# Side-chain requirements for a minibinder against a helix-turn-helix protein

The chemical problem at this site was to cover a helical surface that mixes nonpolar and charged groups. An exposed tryptophan lies at one end, small alanines run along the middle, and glutamates sit near the far end, where the helix gives way to a loop. A binder has to bury the nonpolar parts while accommodating the polar ones.

The target was a helix-turn-helix protein from Hyphomicrobiales, possibly a single domain of it, with the sequence: MDIQQRVGQNIKSARTAAGLSQWQLVARIEALAEDTGVDQSYLSGLEAGRRNPTLQTLWLVAQALGVPLTQITDDGAIQAPG

The starting design was an 88-residue minibinder: SRRRRQLRRIVRILKRLIRMLAKPDISKLDEVKRILAGSGHDAVRAGAVFLSVVKARHGDDRRQLLRARKRLRKMLKKVLRMVRRELQ

Co-folded model of the target and the binder:
């Protein structure tokens, strides 16, 4: 299990549960802070586990989603394969 | 093609919005938000979400709304470049 993949899955799950497109989430983030470095392409890569975000970026994402940061950073319980 | 005609319409909408946002004037923001929301393109509609969140955080603070106007205009120019690239 890759932590970037886990965090990305948590973000995507929270976003889809909130009924938000990636563009809408980006718009919320952009409204919360300037010069975030988060555009739609970045968010897509982040959700896919291809980005290693800063703590500040994760905090902004959590704020924009209306969820606690711990939900985003949750590494889950270790599950036995198969 | 239908996709190409839609994108050309989006280009015209974006150019109009960018022009409406050119001056340091917040009187057009409600109309801009309406046009963004009704555009039919996800990246453009997201601009309406941006304005809604700015209004919820800052109310009618003129300074903050003028900054939002400038930032929205910059965002729309980026979307315009993206759409034009898709039309190539």
């Amino acid at each position: 299990m890759d932590i970037q993949q886990r965090v990305g899955q948590n973000i995507k799950s929270a976003r889809t549960a909130a009924g938000l497109s990636q563009w809408q989430l980006v718009a919320r983030i952009e409204a919360l802070a300037e010069d975030t470095g988060v555009d739609q392409s970045y968010l897509s890569g982040l959700e896919a586990g291809r980005r290693n975000p800063t703590l500040q970026t994760l905090w902004l994402v959590a704020q924009a989603l209306g969820v606690p940061l711990t939900q985003i950073t949750d590494d889950g319980a270790i599950q036995a394969p198969g | 093609s239908r996709r190409r005609r839609q994108l050309r319409r989006i280009v015209r909408i974006l150019k109009r919005l960018i022009r409406m946002l050119a001056k340091p004037d917040i009187s057009k923001l409600d109309e801009v938000k309406r046009i963004l929301a009704g555009s039919g393109h996800d990246a453009v509609r997201a601009g309406a979400v941006f304005l809604s969140v700015v209004k919820a955080r800052h109310g009618d603070d003129r300074r903050q709304l003028l900054r939002a106007r400038k930032r929205l205009r910059k965002m729309l120019k980026k979307v315009l470049r993206m759409v034009r690239r898709e039309l190539q």

All structures and binding effects described here were predicted by computation, and none was measured.

In the starting model, helix 3 of the binder lay along target residues W23, Q24, A27, E30, A31 and L32, while helix 4 reached W23, E30, A33 and E34. Each candidate carried one substitution in the binder and was compared with the current lead, initially the starting design.

## 1. A46->F

Binder residue A46, in helix 3, rested against the target's W23. Replacing it with phenylalanine caused a large predicted loss, and the starting design remained the lead. The candidate could not be placed on the target with confidence, so its contacts were unknown. A plausible reading is that the helices approach too closely here to admit an aromatic ring.

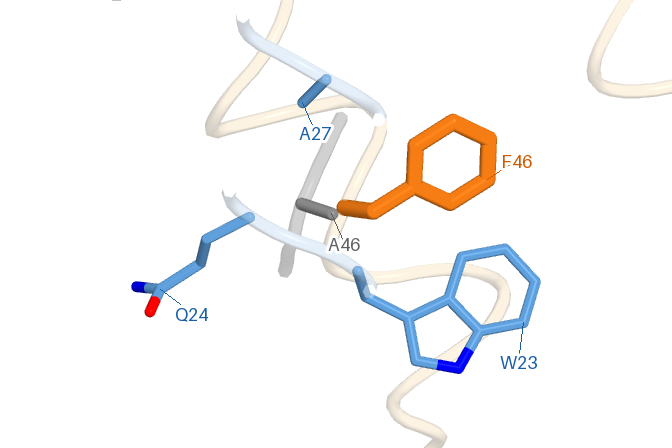
A46->F near target residues W23, Q24 and A27, with the old side chain in gray, the new one in orange and the target's residues in blue. In every panel, a dashed line is a polar contact in that particular model; the text goes by what most predictions agree on, which may be fewer bonds.

## 2. R57->K

Further along helix 3, R57 touched the target's L32 and was exchanged for lysine. Predicted affinity was essentially unchanged, and the arginine was kept. The lysine formed a hydrogen bond to the backbone of L32, apparently trading one modest interaction for another.

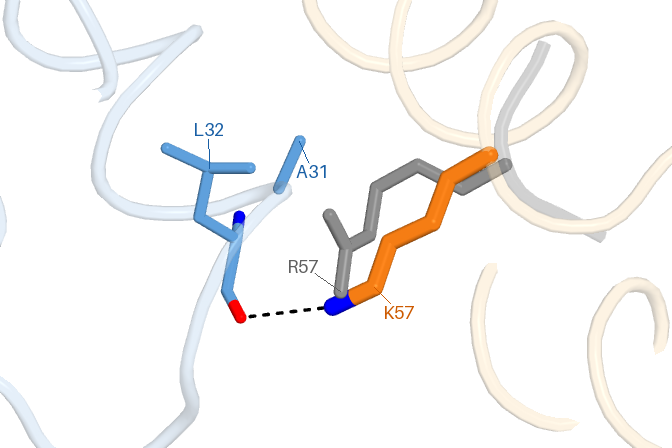
R57->K beside target residues A31 and L32.

## 3. M82->R

Arginine was next substituted for M82, a helix 4 residue in contact with the target's W23. The prediction hardly moved, so the lead stood. R82 also lay against W23, suggesting that its long side chain could cover the indole ring about as well as methionine did.

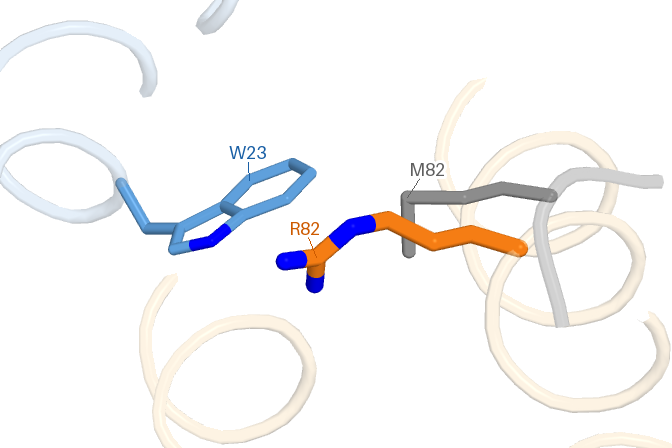
M82->R beside the target's W23.

## 4. M75->R

M75, also in helix 4, had no consistent contact with the target. Changing it to arginine gave a predicted gain, and this candidate became the current lead. R75 formed a salt bridge with the target's E30. The gain probably came from placing a long, positively charged side chain within reach of a carboxylate that methionine could not pair with.

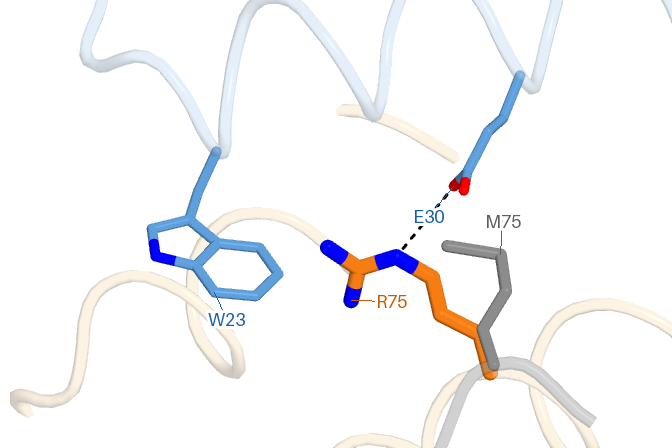
M75->R with target residues W23 and E30.

## 5. A46->S

In the new lead, A46 touched both W23 and Q24 of the target. With serine in its place, predicted affinity was higher, and the substitution was carried forward alongside R75. S46 stayed against W23, although neither it nor the binder's V49 now touched Q24. These contacts did not explain the gain. Serine was presumably small enough for the space, but no new hydrogen bond to the target was seen.

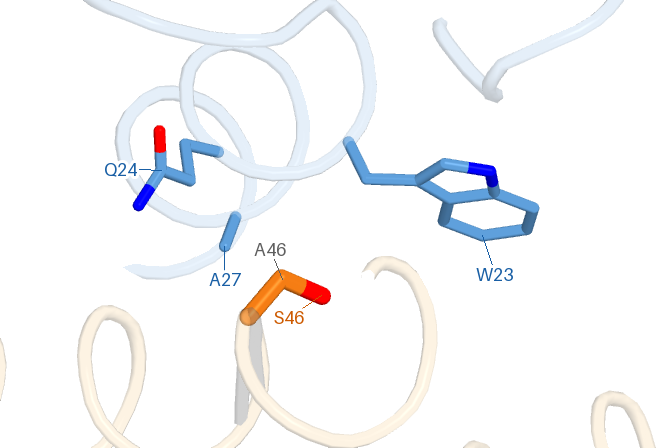
A46->S among target residues W23, Q24 and A27.

## 6. D42->S

The binder's D42, in helix 3, made a hydrogen bond to the target's S21 and leaned against W23. Shortening it to serine produced a large predicted loss and was not adopted. S42 lacked the hydrogen bond and only grazed W23. Although serine can form hydrogen bonds, it probably had too little reach to replace the carboxylate.

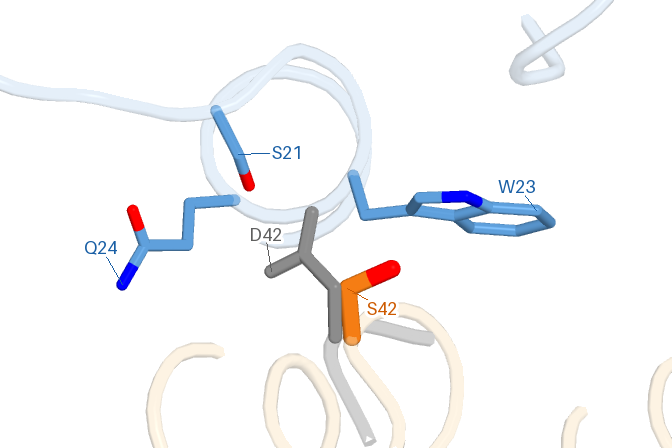
D42->S with target residues S21, W23 and Q24.

## 7. Q6->R

Q6, in helix 1, made no lasting contact with the target and was replaced by arginine. There was no appreciable change in predicted affinity, and glutamine was retained. R6 likewise stayed clear of the target, so the added charge apparently had no partner there.

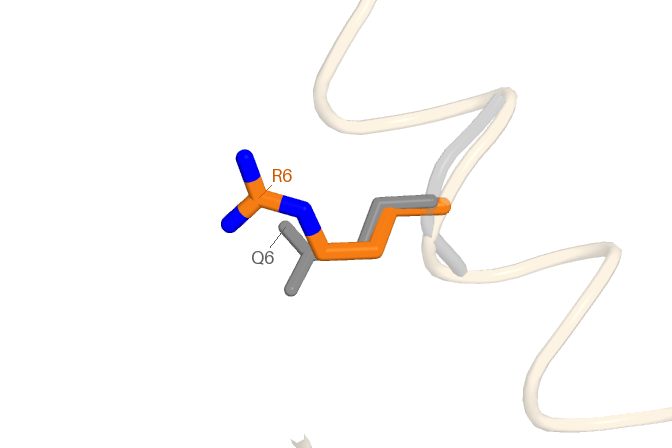
Q6->R, with no target residue close enough to be drawn.

## 8. R75->Q

This candidate put glutamine in place of R75, the helix 4 partner of the target's E30. Predicted affinity was far lower, and the arginine stayed. No reliable model of the complex emerged. Glutamine is shorter and neutral, so removal of the salt bridge was a likely cause. That may be only part of the reason, since the starting design had managed with an uncharged methionine here.

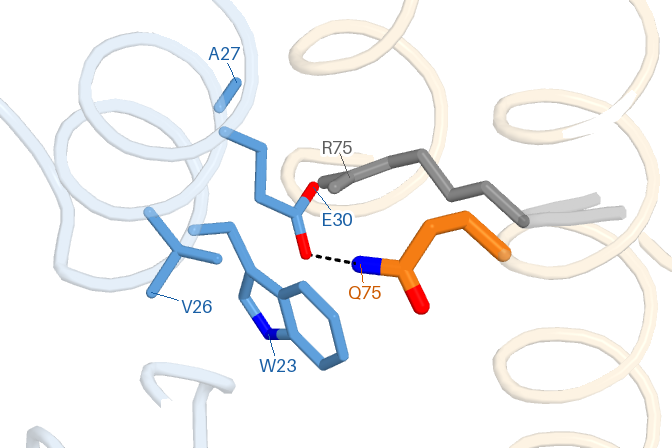
R75->Q near target residues W23, V26, A27 and E30.

## 9. D42->M

Methionine was tried in place of D42, which was hydrogen-bonded to the target's S21 and touched W23. The result was a large predicted loss, leaving the lead as it was. M42 contacted both target residues but made no hydrogen bond. Nonpolar contact with the same neighbours seemed a poor replacement for the polar link.

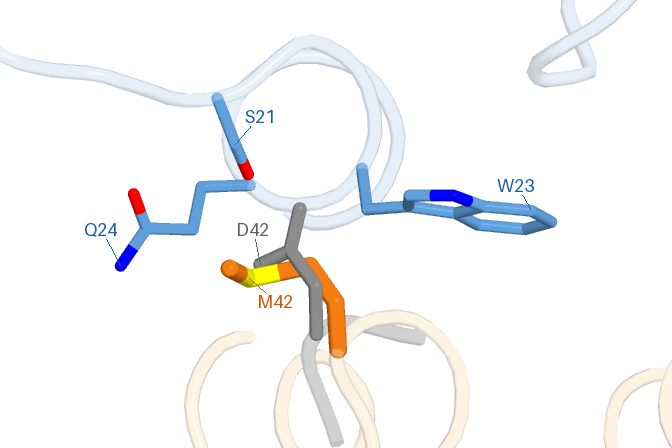
D42->M beside target residues S21, W23 and Q24.

## 10. V54->Y

V54, in helix 3, sat against the target's A31. Enlarging it to tyrosine brought a predicted gain, and the current lead now carried S46, Y54 and R75. Y54 kept the contact with A31, and the binder's H58, one helical turn away, gained a hydrogen bond to the A31 backbone. The ring may have covered the small alanine more fully, or settled this part of the helix so that H58 could engage.

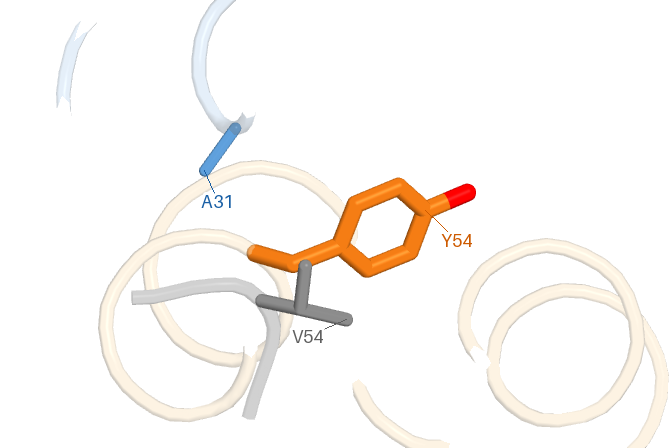
V54->Y beside the target's A31.

## 11. D42->L

In the updated lead, D42 still bonded to the target's S21 and lay against W23. When leucine replaced it, predicted affinity was lower, and the change was discarded. L42 touched W23 but no longer engaged S21. Leucine resembles aspartate in shape but cannot accept a hydrogen bond through its side chain, which again pointed to the importance of the polar group.

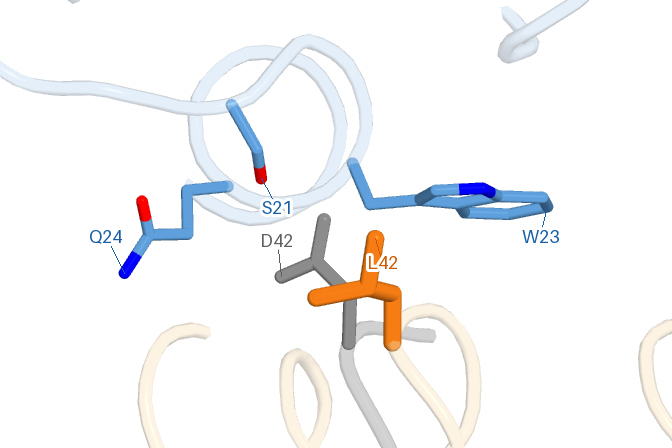
D42->L with target residues S21, W23 and Q24.

## 12. Q6->R

The helix 1 substitution was repeated on the lead containing Y54, where Q6 still had no regular contact with the target. Predicted affinity stayed level, and the lead was unchanged. The arginine again found no steady partner, consistent with a position outside the interface.

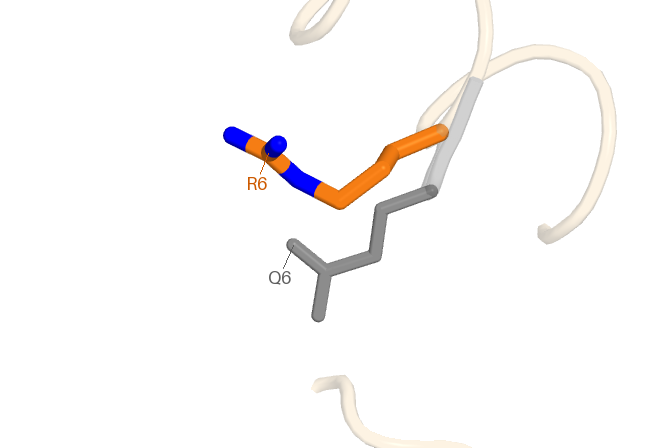
Q6->R, shown without target residues because none lies near enough.

## 13. S46->T

S46, which in the current lead touched the target's W23 and Q24, was changed to threonine. A large predicted loss followed, and serine was kept. T46 reached the same residues, but the binder's D42 lost its hydrogen bond to S21 and Y54 lost its contact with A31. The extra methyl group, branching close to the backbone, probably shifted helix 3 on the target. Together with the phenylalanine result, this suggested room for only the smallest side chains.

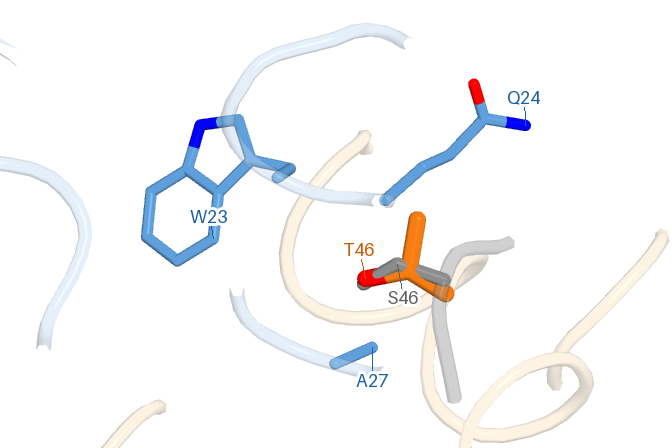
S46->T among target residues W23, Q24 and A27.

## 14. R67->K

R67, in helix 4, formed a salt bridge with E34 in the target's loop. Substituting lysine left predicted affinity about the same, so the lead was retained. K67 kept the positive charge but made no persistent contact with the target. The bridge therefore seemed to contribute little, as is common for ion pairs exposed to water.

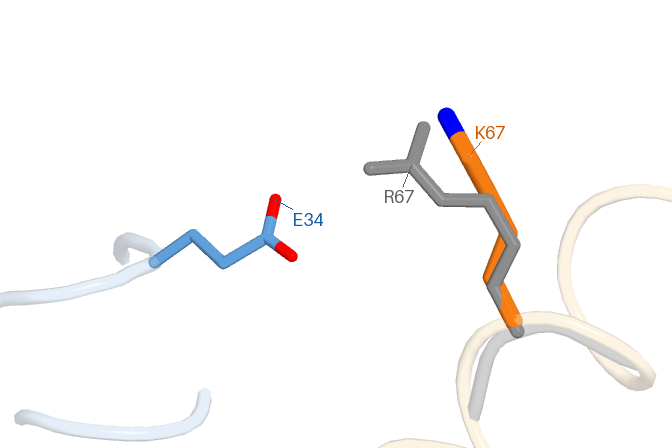
R67->K near the target's E34.

## 15. R75->D

By this stage R75 lay against the target's A27 as well as pairing with E30. Reversing its charge with aspartate led to a large predicted loss, and the candidate was set aside. Its placement on the target was too uncertain to assign contacts. A short acidic side chain would be expected to forfeit both interactions and might also repel E30.

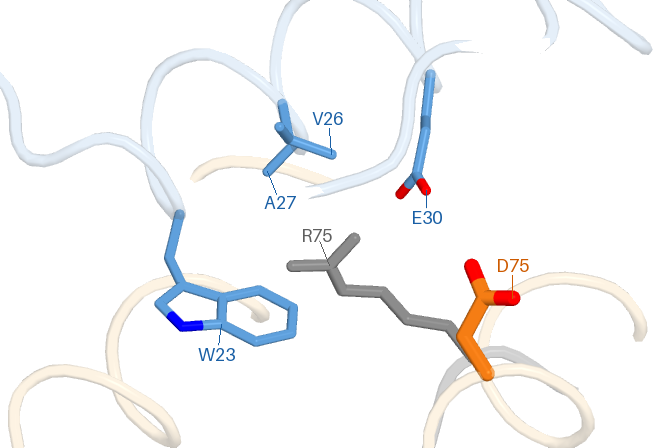
R75->D laid onto the earlier design's pose, with target residues W23, V26, A27 and E30.

## 16. R71->E

R71, in helix 4, made hydrogen bonds to the backbone of the target's E30 and A33 and touched E34. With glutamate here, predicted affinity was much lower, and R71 was preserved. The calculation yielded no dependable arrangement of the two chains. Arginine can donate hydrogen bonds to the carbonyl groups exposed where a helix ends. Glutamate cannot, and it would probably also bring negative charge close to E30 and E34.

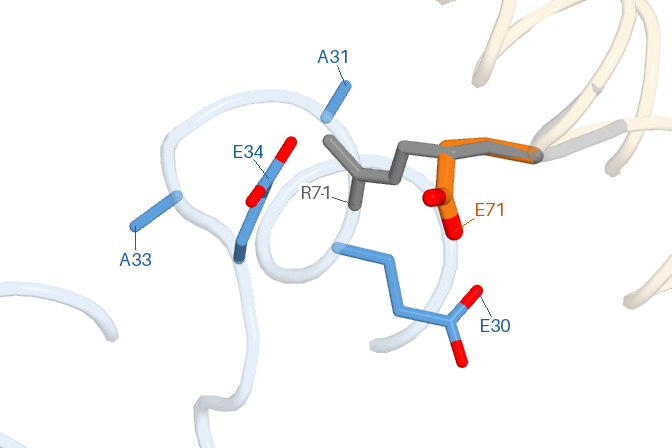
R71->E superimposed on the earlier design's pose, near target residues E30, A31, A33 and E34.

## 17. D42->F

Phenylalanine was introduced at D42, the residue that bonded to the target's S21 and touched W23. The predicted loss was large, and aspartate remained in the lead. F42 contacted W23 but lost the link to S21, while the binder's R57 gained a hydrogen bond to the target's Q63. Neither apparently made up for the missing bond, which every replacement at position 42 had given up.

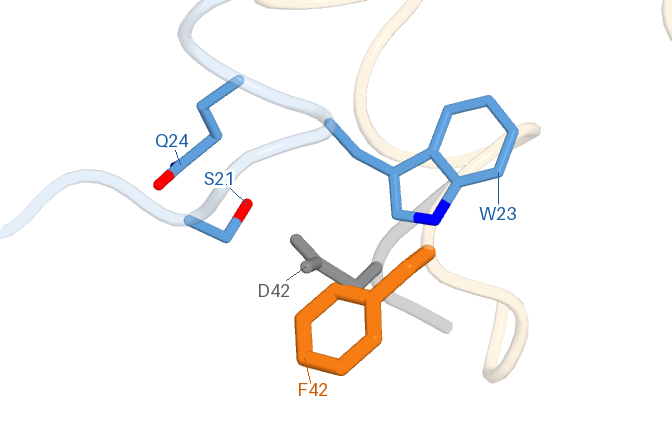
D42->F beside target residues S21, W23 and Q24.

## 18. R67->W

R67, the salt-bridge partner of the target's E34, was replaced by tryptophan. The effect on predicted affinity was negligible, and the substitution was not carried forward. W67 only brushed E34. Since even a bulky, uncharged residue was tolerated, this position probably lay at a permissive edge of the interface.

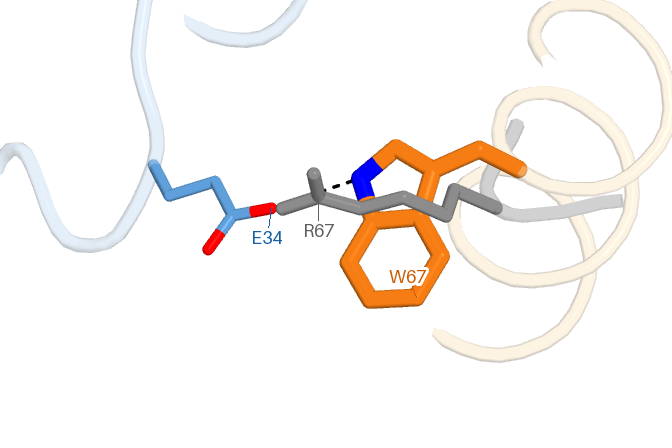
R67->W near the target's E34.

## 19. F50->W

F50, in helix 3, lay over the target's E30 and A31. Expanding its ring to tryptophan resulted in a large predicted loss, so phenylalanine was kept. W50 touched A27 in addition to E30 and A31, but the binder's V49 lost contact with A27, and Y54 with A31. The larger ring seemed to gain its own contact by holding its neighbours away from the target.

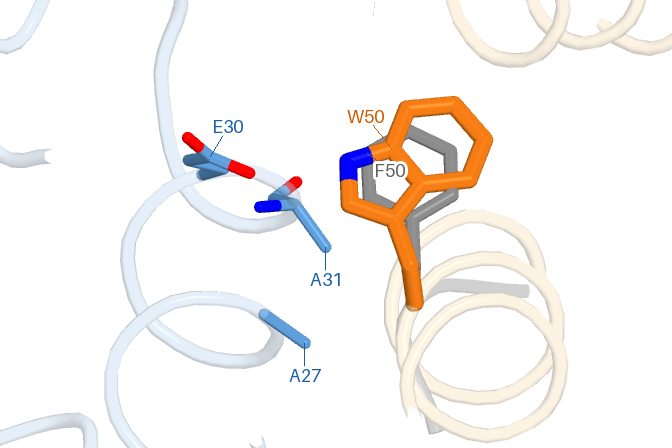
F50->W with target residues A27, E30 and A31.

## The final design

The best design overall was candidate 10, which combined M75->R, A46->S and V54->Y. Its predicted affinity was far higher than that of the starting design, and its interface was modelled with confidence.

Its sequence was: SRRRRQLRRIVRILKRLIRMLAKPDISKLDEVKRILAGSGHDAVRSGAVFLSVYKARHGDDRRQLLRARKRLRKRLKKVLRMVRRELQ

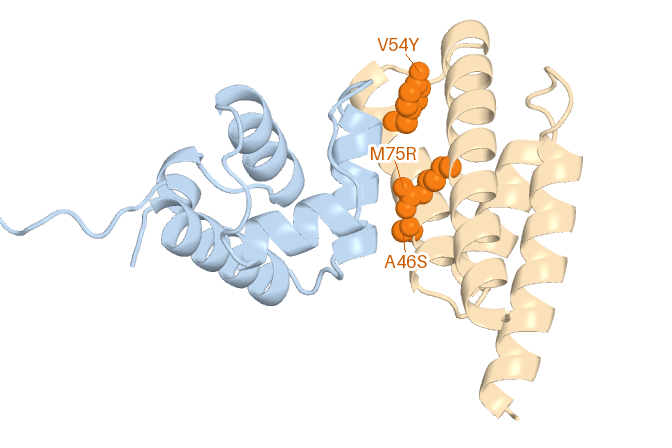
The whole final complex, with the target in pale blue, the binder in pale orange and the side chains that differ from the start as orange spheres.

## What the target asks of a binder

Along helix 3, the predictions favored a close fit with a polar anchor. Binder position 42 did best with aspartate, bonded to the target's S21. Position 46, against W23, called for a very small residue, with serine preferred to alanine. Phenylalanine suited position 50, over E30 and A31, while position 54 had room for tyrosine beside A31. The binder's A43, V49, V53 and H58 also contacted the target but were never varied.

On helix 4, the predictions favored arginine at position 75, paired with the target's E30, and at position 71, bonded to the backbone of E30 and A33, although only glutamate was tried as an alternative at 71. Positions 57, 67 and 82 tolerated the substitutions tested, as did position 6, away from the interface.

The predictions argued against serine or nonpolar residues at 42, branching or bulk at 46, tryptophan at 50, glutamine at 75 and acidic residues at 71 or 75. Overall, they favored a binder that lies close to the target helix, holds S21 by a hydrogen bond and presents arginines to the acidic far end.